# Reading a minibinder's interface with a cupin barrel, one mutation at a time

The target is a cupin 2 conserved barrel domain-containing protein from Achromobacter, and the sequence used may represent just one domain.

Target sequence: MALKHAAFLDVIDLRTLHCEHGEAVSVSLMKTAHMQLLQLVLPAGRGLPQHAVAGEITIHCLTGEVEVTSPAGIHQLRENQLMALAAHEPHALQGVRDATVLVTVLHAA

The binding site spanned strands and loops of the target, including Val25 to Ser28, Lys31 and the stretch from Arg46 to Ala54. A helical minibinder of 66 residues met this surface mainly with its first and third helices.

Starting binder: MTREERRQDKLNFVFGQGRSLAQNGPELREAERLAALARAALKKSDNVDKVAGAFLNAFPNFLESQ

Backbone model:
């Protein structure tokens, strides 16, 4: 069952994990007309193969370590590091150590 | 674990993201439909990452809303 989205002015505590069947799972935290916030849970060795998003995004490693692969190379994000990708930039994500990640998607007008 | 079992395991994780990110019944049913199409496509493709990527590109939570 999906988590209810946060509204504007709600405080989101990114240290809270959401579980299904006893395991932390990725959730959509908030979606507005121009923005989406996702909390991803990427266990070590698990991830999202190459895909692209139609908006600009940030990838922010909250805990653990995640590897971001793009045509430009391979980038490591440790705890509290982030990077931004242009719209339509192909990328893959993989947990290097059990990781949680905040992804912000900014939709074009 | 066999090669096919590893391929299925990769897809299962990706499909799980689609289910946990779905916001309502219609999105969940679409995620399940896309997962079924992806499994069928894997029989025609050696590249599990491309099949998983196509699923991610098509899933509504990774596309702009209308």
């Amino acid at each position: 069952m999906a988590l209810k989205h946060a509204a504007f002015l709600d405080v989101i505590d990114l240290r809270t994990l959401h579980c299904e069947h006893g395991e932390a799972v990725s959730v959509s935290l908030m979606k507005t007309a121009h923005m989406q916030l996702l909390q991803l849970v990427l266990p070590a060795g698990r991830g999202l193969p190459q895909h692209a998003v139609a908006g600009e995004i940030t990838i922010h490693c909250l805990t653990g370590e995640v590897e971001v692969t793009s045509p430009a190379g391979i980038h490591q994000l440790r705890e509290n590091q982030l990077m931004a990708l242009a719209a339509h930039e192909p990328h893959a994500l993989q947990g290097v150590r059990d990781a949680t990640v905040l992804v912000t998607v900014l939709h074009a007008a | 674990m066999t090669r096919e079992e590893r391929r299925q395991d990769k897809l299962n994780f990706v499909f799980g993201q689609g289910r946990s990110l779905a916001q309502n019944g219609p999105e969940l049913r679409e995620a399940e439909r896309l997962a079924a199409l992806a499994r069928a496509a894997l029989k025609k493709s050696d590249n599990v990452d491309k099949v998983a990527g196509a699923f991610l590109n098509a899933f509504p939570n990774f596309l702009e809303s209308q």

Nothing here was measured in the laboratory: both the structures and the effects on binding were computed. Each mutant was made from the running best, initially the starting binder, and compared with it.

## 1. Ala22 to Leu

Changing Ala22 to Leu gave a poorer predicted binder. In its binder loop, alanine only grazed the target's Ala2, and leucine did little more, brushing Met1 and Ala2. The neighbouring binder residue Leu21 gained contact with target Leu40, so the contacts do not explain the setback.

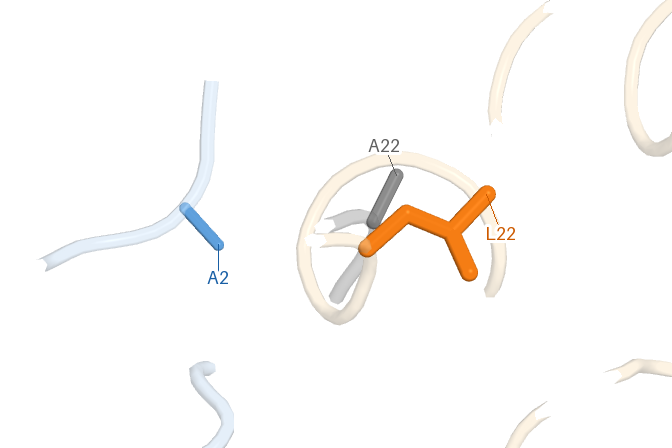
Ala22 to Leu near target Ala2, with the old side chain gray, the new one orange and target residues blue. Here and below, any dashes link polar atoms that lie close in one sampled model; the discussion ignores those that don't recur across predictions.

## 2. Asp49 to Glu

Asp49 to Glu, in helix 3, was computed to be unfavorable. Aspartate had rested against the target's Pro49, whereas glutamate hardly reached it. Both carry the same charge, so the extra methylene probably spoiled a fit suited to a short side chain.

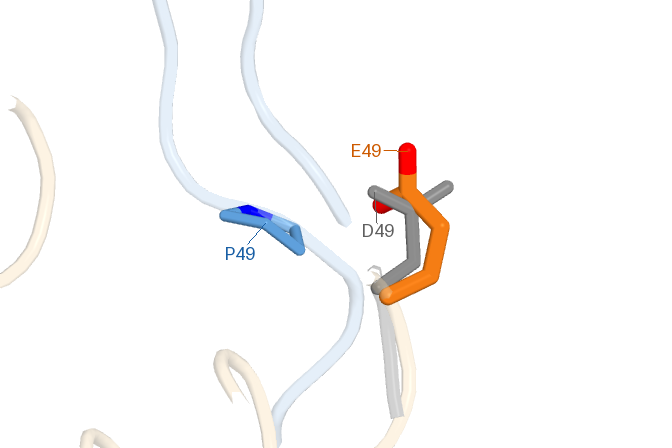
Asp49 to Glu beside target Pro49.

## 3. Phe13 to Trp

Replacing Phe13 with Trp was predicted to stabilize the complex. Both rings lay against the same target residues, Leu42, Pro43, Arg46 and Gly47. Tryptophan's broader ring plausibly covered this patch more fully from helix 1, since proline rings, arginine side chains and the exposed backbone of glycine all make good partners for an aromatic face. This mutant became the running best.

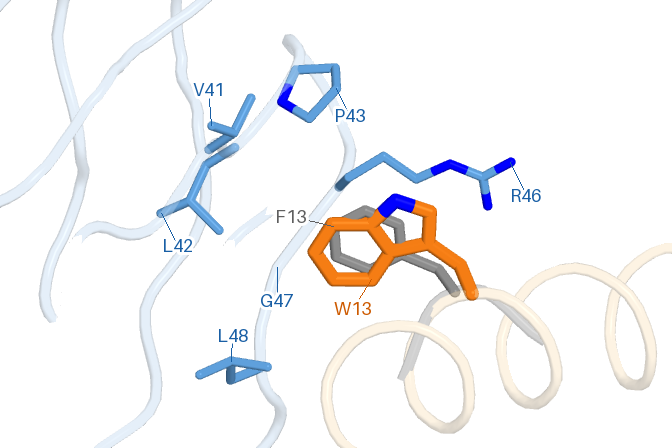
Phe13 to Trp among target Leu42, Pro43, Arg46 and Gly47.

## 4. Leu63 to Met

Leu63 to Met left predicted binding about the same. Leucine, in helix 3, had nestled against the target's Lys31, Gln36 and His107, while methionine only skimmed His107. Those particular contacts thus seemed dispensable, at least with another nonpolar residue in place. The running best kept leucine.

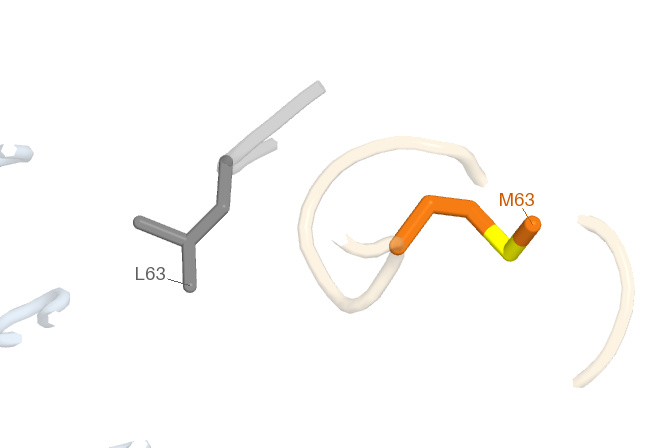
Leu63 to Met, with the old binder laid onto the new pose and no target residue close enough to draw.

## 5. Leu63 to Gln

Leu63 to Gln produced a far poorer predicted binder. The mutant could not be placed reliably on the target, leaving no new contacts to compare with leucine's at Lys31, Gln36 and His107. Glutamine is close to the tolerated methionine in size, which suggests that its polar amide was the problem, either at the interface or within the binder.

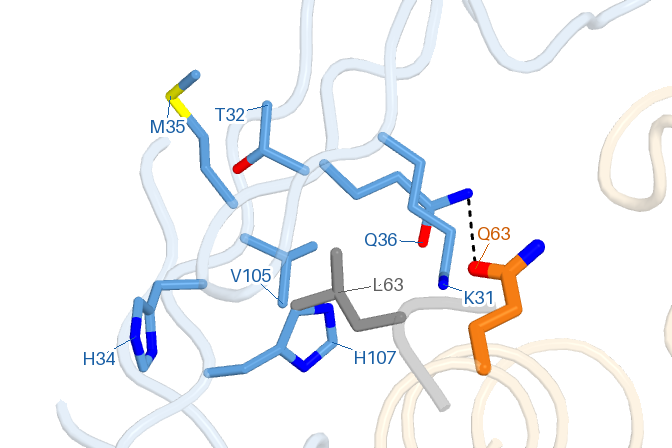
Leu63 to Gln near target Lys31, Gln36 and His107.

## 6. Glu27 to Pro

Glu27 to Pro was expected to hurt binding severely. Glutamate in helix 2 had formed a salt bridge with the target's Lys31, and proline made no lasting contact with the target. Proline also lacks a backbone NH and can distort a helix, so the lost charge pair, a disturbed backbone or both may have been responsible.

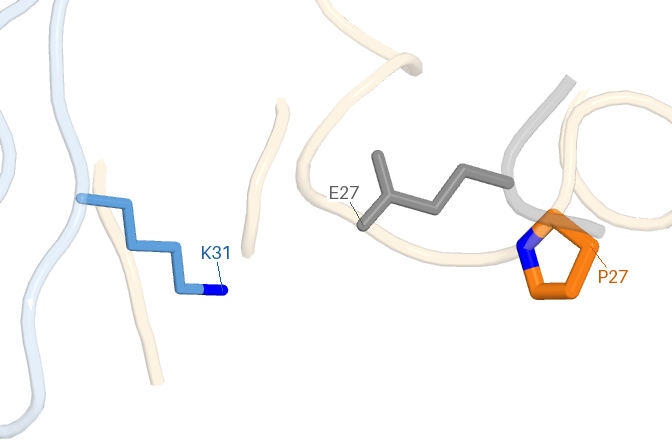
Glu27 to Pro beside target Lys31.

## 7. Leu56 to Arg

Mutating Leu56 to Arg was predicted to destabilize the complex greatly. Leucine had projected from helix 3 onto the target's Leu48, Pro49 and His51, but with arginine no dependable binding arrangement emerged. A long, charged side chain was probably hard to bury against this largely nonpolar patch.

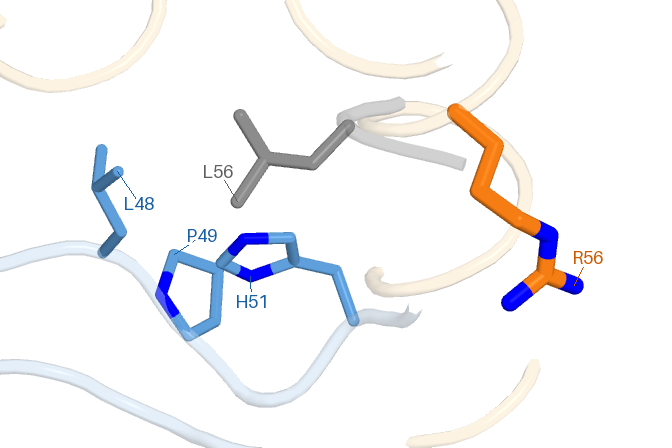
Leu56 to Arg by target Leu48, Pro49 and His51.

## 8. Phe15 to Leu

Phe15 to Leu yielded a better predicted binder. Neither residue at this helix 1 position held a consistent contact with the target, so the interface offers no direct explanation. Leucine favors helices and may have fitted better within the binder itself. The mutation joined Trp13 in the running best.

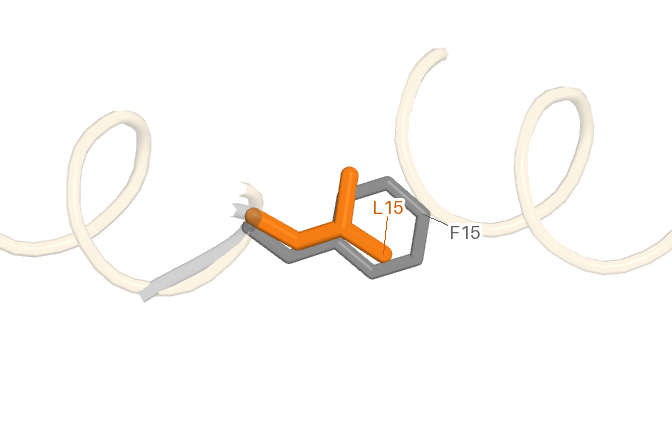
Phe15 to Leu, with no target residue near enough to draw.

## 9. Pro60 to Phe

Pro60 to Phe was computed to be favorable. Proline had made no persistent target contact, whereas phenylalanine reached from helix 3 to the target's His51 and Val53. Elsewhere, the binder's Leu21 met target Leu40, its Gln23 hydrogen-bonded to the backbone of target Leu3, and its Leu63 backbone bonded to target Lys31.

The ring likely filled unused nonpolar surface, and removing a proline may also have steadied the helix. The running best now carried Trp13, Leu15 and Phe60.

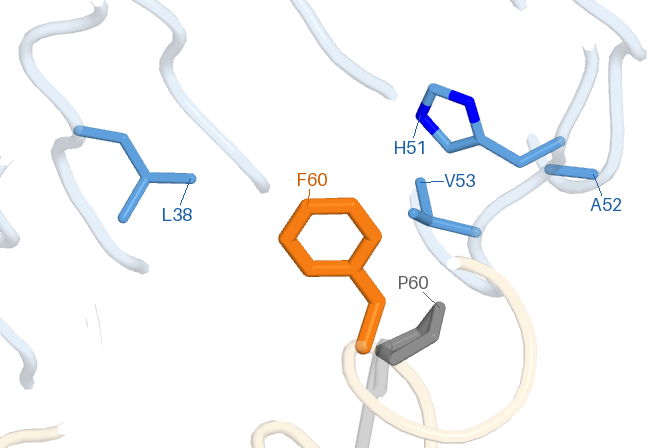
Pro60 to Phe among target Leu38, His51, Ala52 and Val53.

## 10. Gly53 to Leu

Gly53 to Leu, also in helix 3, was computed to be strongly unfavorable. Glycine had lightly approached the target's Pro49, Gln50 and His51, and leucine pressed against Gln50. The binder's Trp13 and Gln17 gained contacts with target Leu42 and Leu48, respectively, but its Leu21 lost target Leu40 and its Asp49 lost target Pro49. Glycine probably let the helix sit close, and the added bulk shifted it.

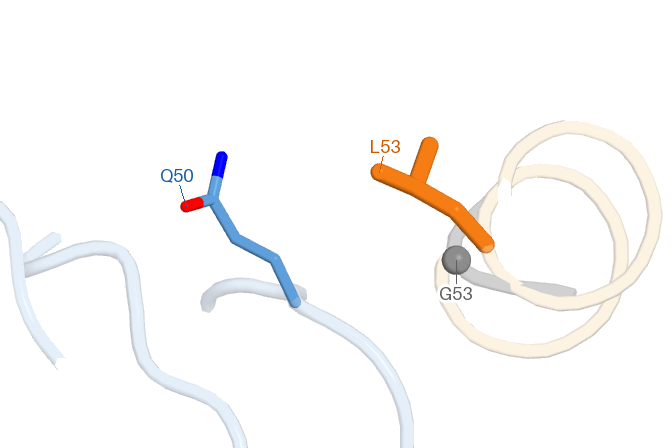
Gly53 to Leu against target Gln50.

## 11. Asp49 to Asn

Asp49 to Asn was predicted to be roughly neutral. Asparagine leaned on the target's Pro49 just as aspartate had. Together with the glutamate mutant, this suggested that a short side chain mattered more here than a negative charge. Aspartate was retained.

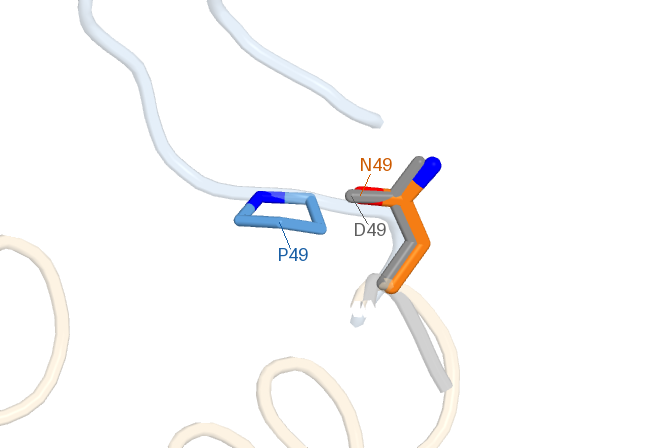
Asp49 to Asn beside target Pro49.

## 12. Gln66 to Asn

Shortening Gln66 to Asn was expected neither to help nor to hurt appreciably. At the binder's C-terminus, both amides made only glancing contact with the target's Lys31. The binder's Glu64 gained a hydrogen bond to the backbone of target Ala108, without evident benefit, and the running best stood.

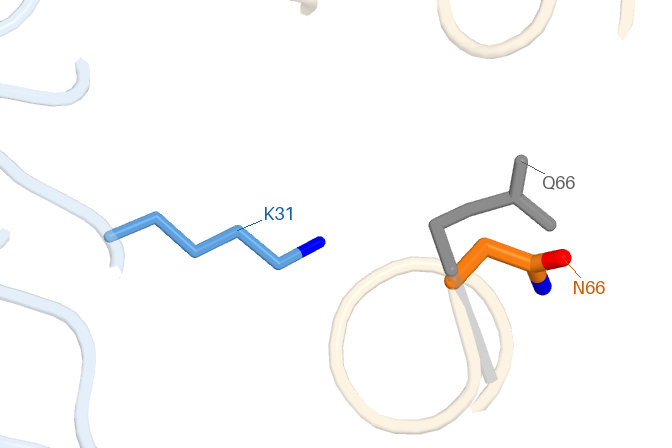
Gln66 to Asn near target Lys31.

## 13. Leu21 to Ala

Leu21 to Ala was predicted to destabilize the complex. From helix 1, leucine had covered the target's Ser26, Val27 and Leu40, while alanine merely brushed Ser26, Val27 and Ser28. The binder's Phe60 picked up target Leu38, but that apparently did not make up for the lost nonpolar bulk.

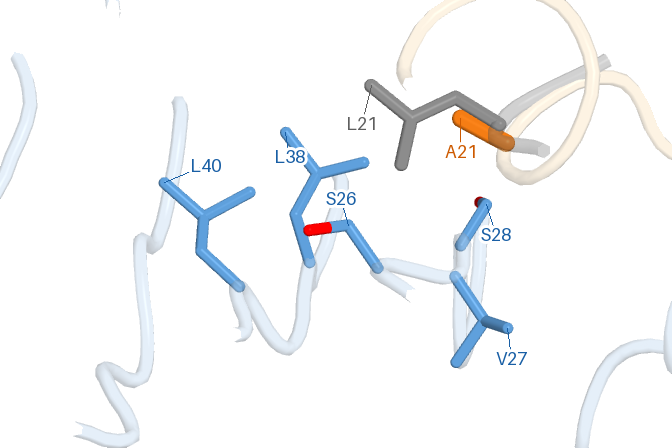
Leu21 to Ala facing target Ser26, Val27, Ser28 and Leu40.

## 14. Val14 to Ile

With Val14 changed to Ile, predicted binding hardly moved. Valine in helix 1 had just reached the target's Gly47 and Pro49. Isoleucine settled more firmly on that proline, but the binder's Leu56 lost its own contact with it, so one contact may simply have replaced another. Valine stayed.

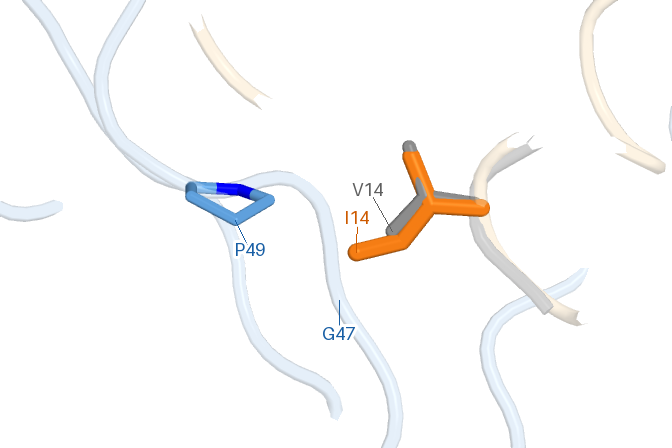
Val14 to Ile near target Gly47 and Pro49.

## 15. Leu63 to Val

Leu63 to Val made little computed difference. The backbone hydrogen bond to the target's Lys31 survived, and valine also rested against that lysine. The binder's Gln23 traded hydrogen bonds with target Leu3 and His5 for one with Ser28, among other small shifts. Like methionine, valine fitted the idea that this position needed nonpolar character more than an exact shape. It was not adopted.

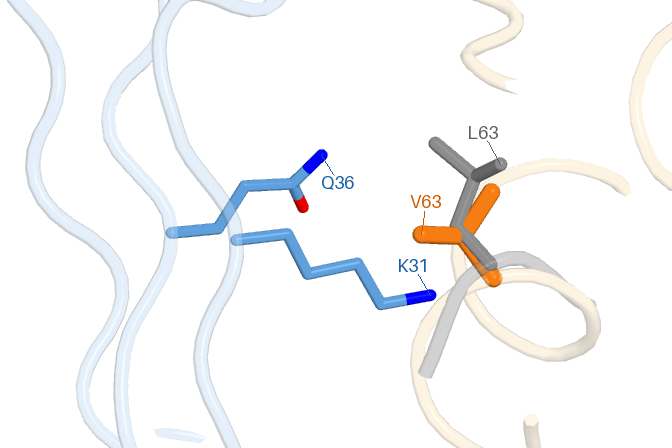
Leu63 to Val near target Lys31 and Gln36.

## 16. Ser20 to Ala

Ser20 to Ala gave a predicted binder on a par with the running best. Serine in helix 1 had touched the target's Val25 and hydrogen-bonded to the backbone of Ser26, whereas alanine simply sat against Ser26. The hydrogen bond was apparently expendable, perhaps offset by alanine's preference for helices. Serine remained.

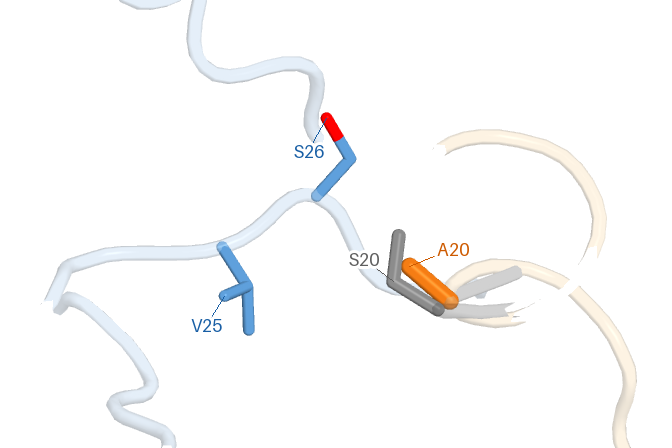
Ser20 to Ala beside target Val25 and Ser26.

## 17. Trp13 to Met

Exchanging Trp13 for Met was expected to hurt binding. Tryptophan had spanned the target's Pro43, Arg46 and Gly47, and methionine kept Arg46 and Gly47 but missed Pro43. The binder's Gln17 gained target Leu48, while its Leu56 lost target Pro49. A slim, flexible chain seemed a poor substitute for a broad ring.

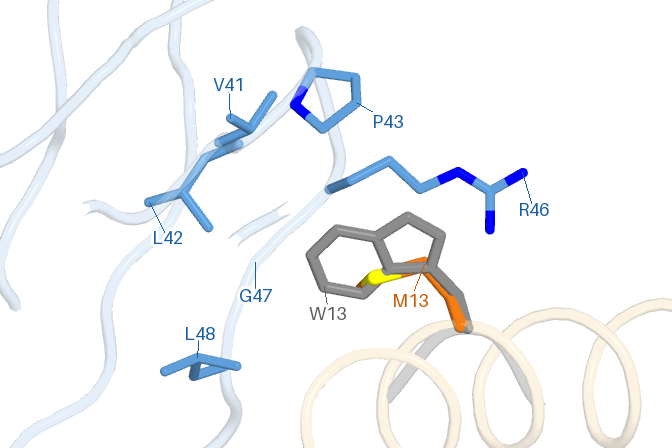
Trp13 to Met among target Pro43, Arg46 and Gly47.

## 18. Trp13 to Asp

Trp13 to Asp resulted in a poorer predicted binder. Aspartate gave up the ring's coverage of the target's Pro43, Arg46 and Gly47 for a salt bridge with Arg46. The binder's Gln17 also gained contact with target Leu48 and a hydrogen bond to the backbone of target Val41. These polar gains were probably worth less than the aromatic surface they replaced.

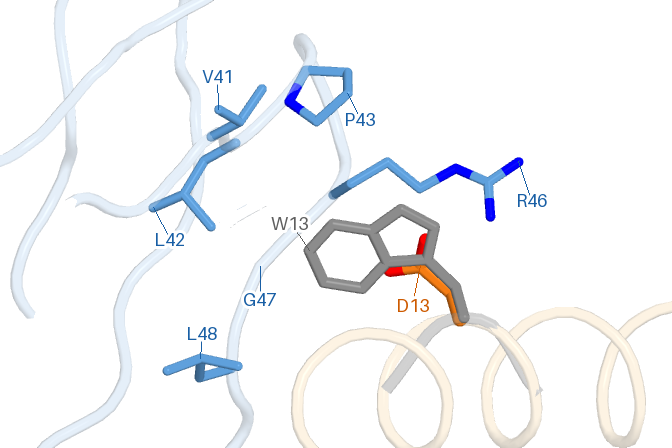
Trp13 to Asp among target Pro43, Arg46 and Gly47.

## The overall best design

The best design was mutant 9, which combined Phe13 to Trp, Phe15 to Leu and Pro60 to Phe. It was a far better predicted binder than the starting design, and its interface was modelled with confidence.

Final binder: MTREERRQDKLNWVLGQGRSLAQNGPELREAERLAALARAALKKSDNVDKVAGAFLNAFFNFLESQ

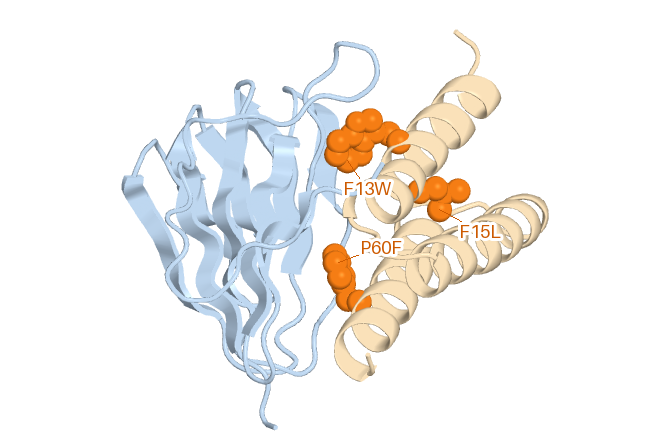
The whole final complex, with the target pale blue, the binder pale orange and side chains that differ from the start as orange spheres.

## What this target wants from a binder

The predictions favored broad nonpolar coverage from helices 1 and 3. Binder position 13 did best with a large aromatic ring over the target's Pro43, Arg46 and Gly47. Leucine suited position 21, against target Val27 and Leu40, and position 56, against target Leu48, Pro49 and His51. Phenylalanine at position 60 extended that surface to target Val53. Position 63 accepted leucine, methionine or valine, and away from the interface, leucine was preferred to phenylalanine at position 15.

Where helix 3 passed the target's Pro49 and Gln50, the predictions favored small residues: glycine at binder position 53, and aspartate or asparagine at 49. Polar contacts completed the modelled interface, pairing binder Asp9 with target Arg46, Gln17 with Ser26, Gln23 with Leu3 and His5, and Asn57 with Ala52, although those binder residues were never mutated.

The predictions argued against bulk at binder positions 22 and 53, a longer acid at 49, trimming Leu21, arginine at 56, glutamine at 63 and proline at 27. They also disfavored giving up the ring at position 13, even in return for a salt bridge.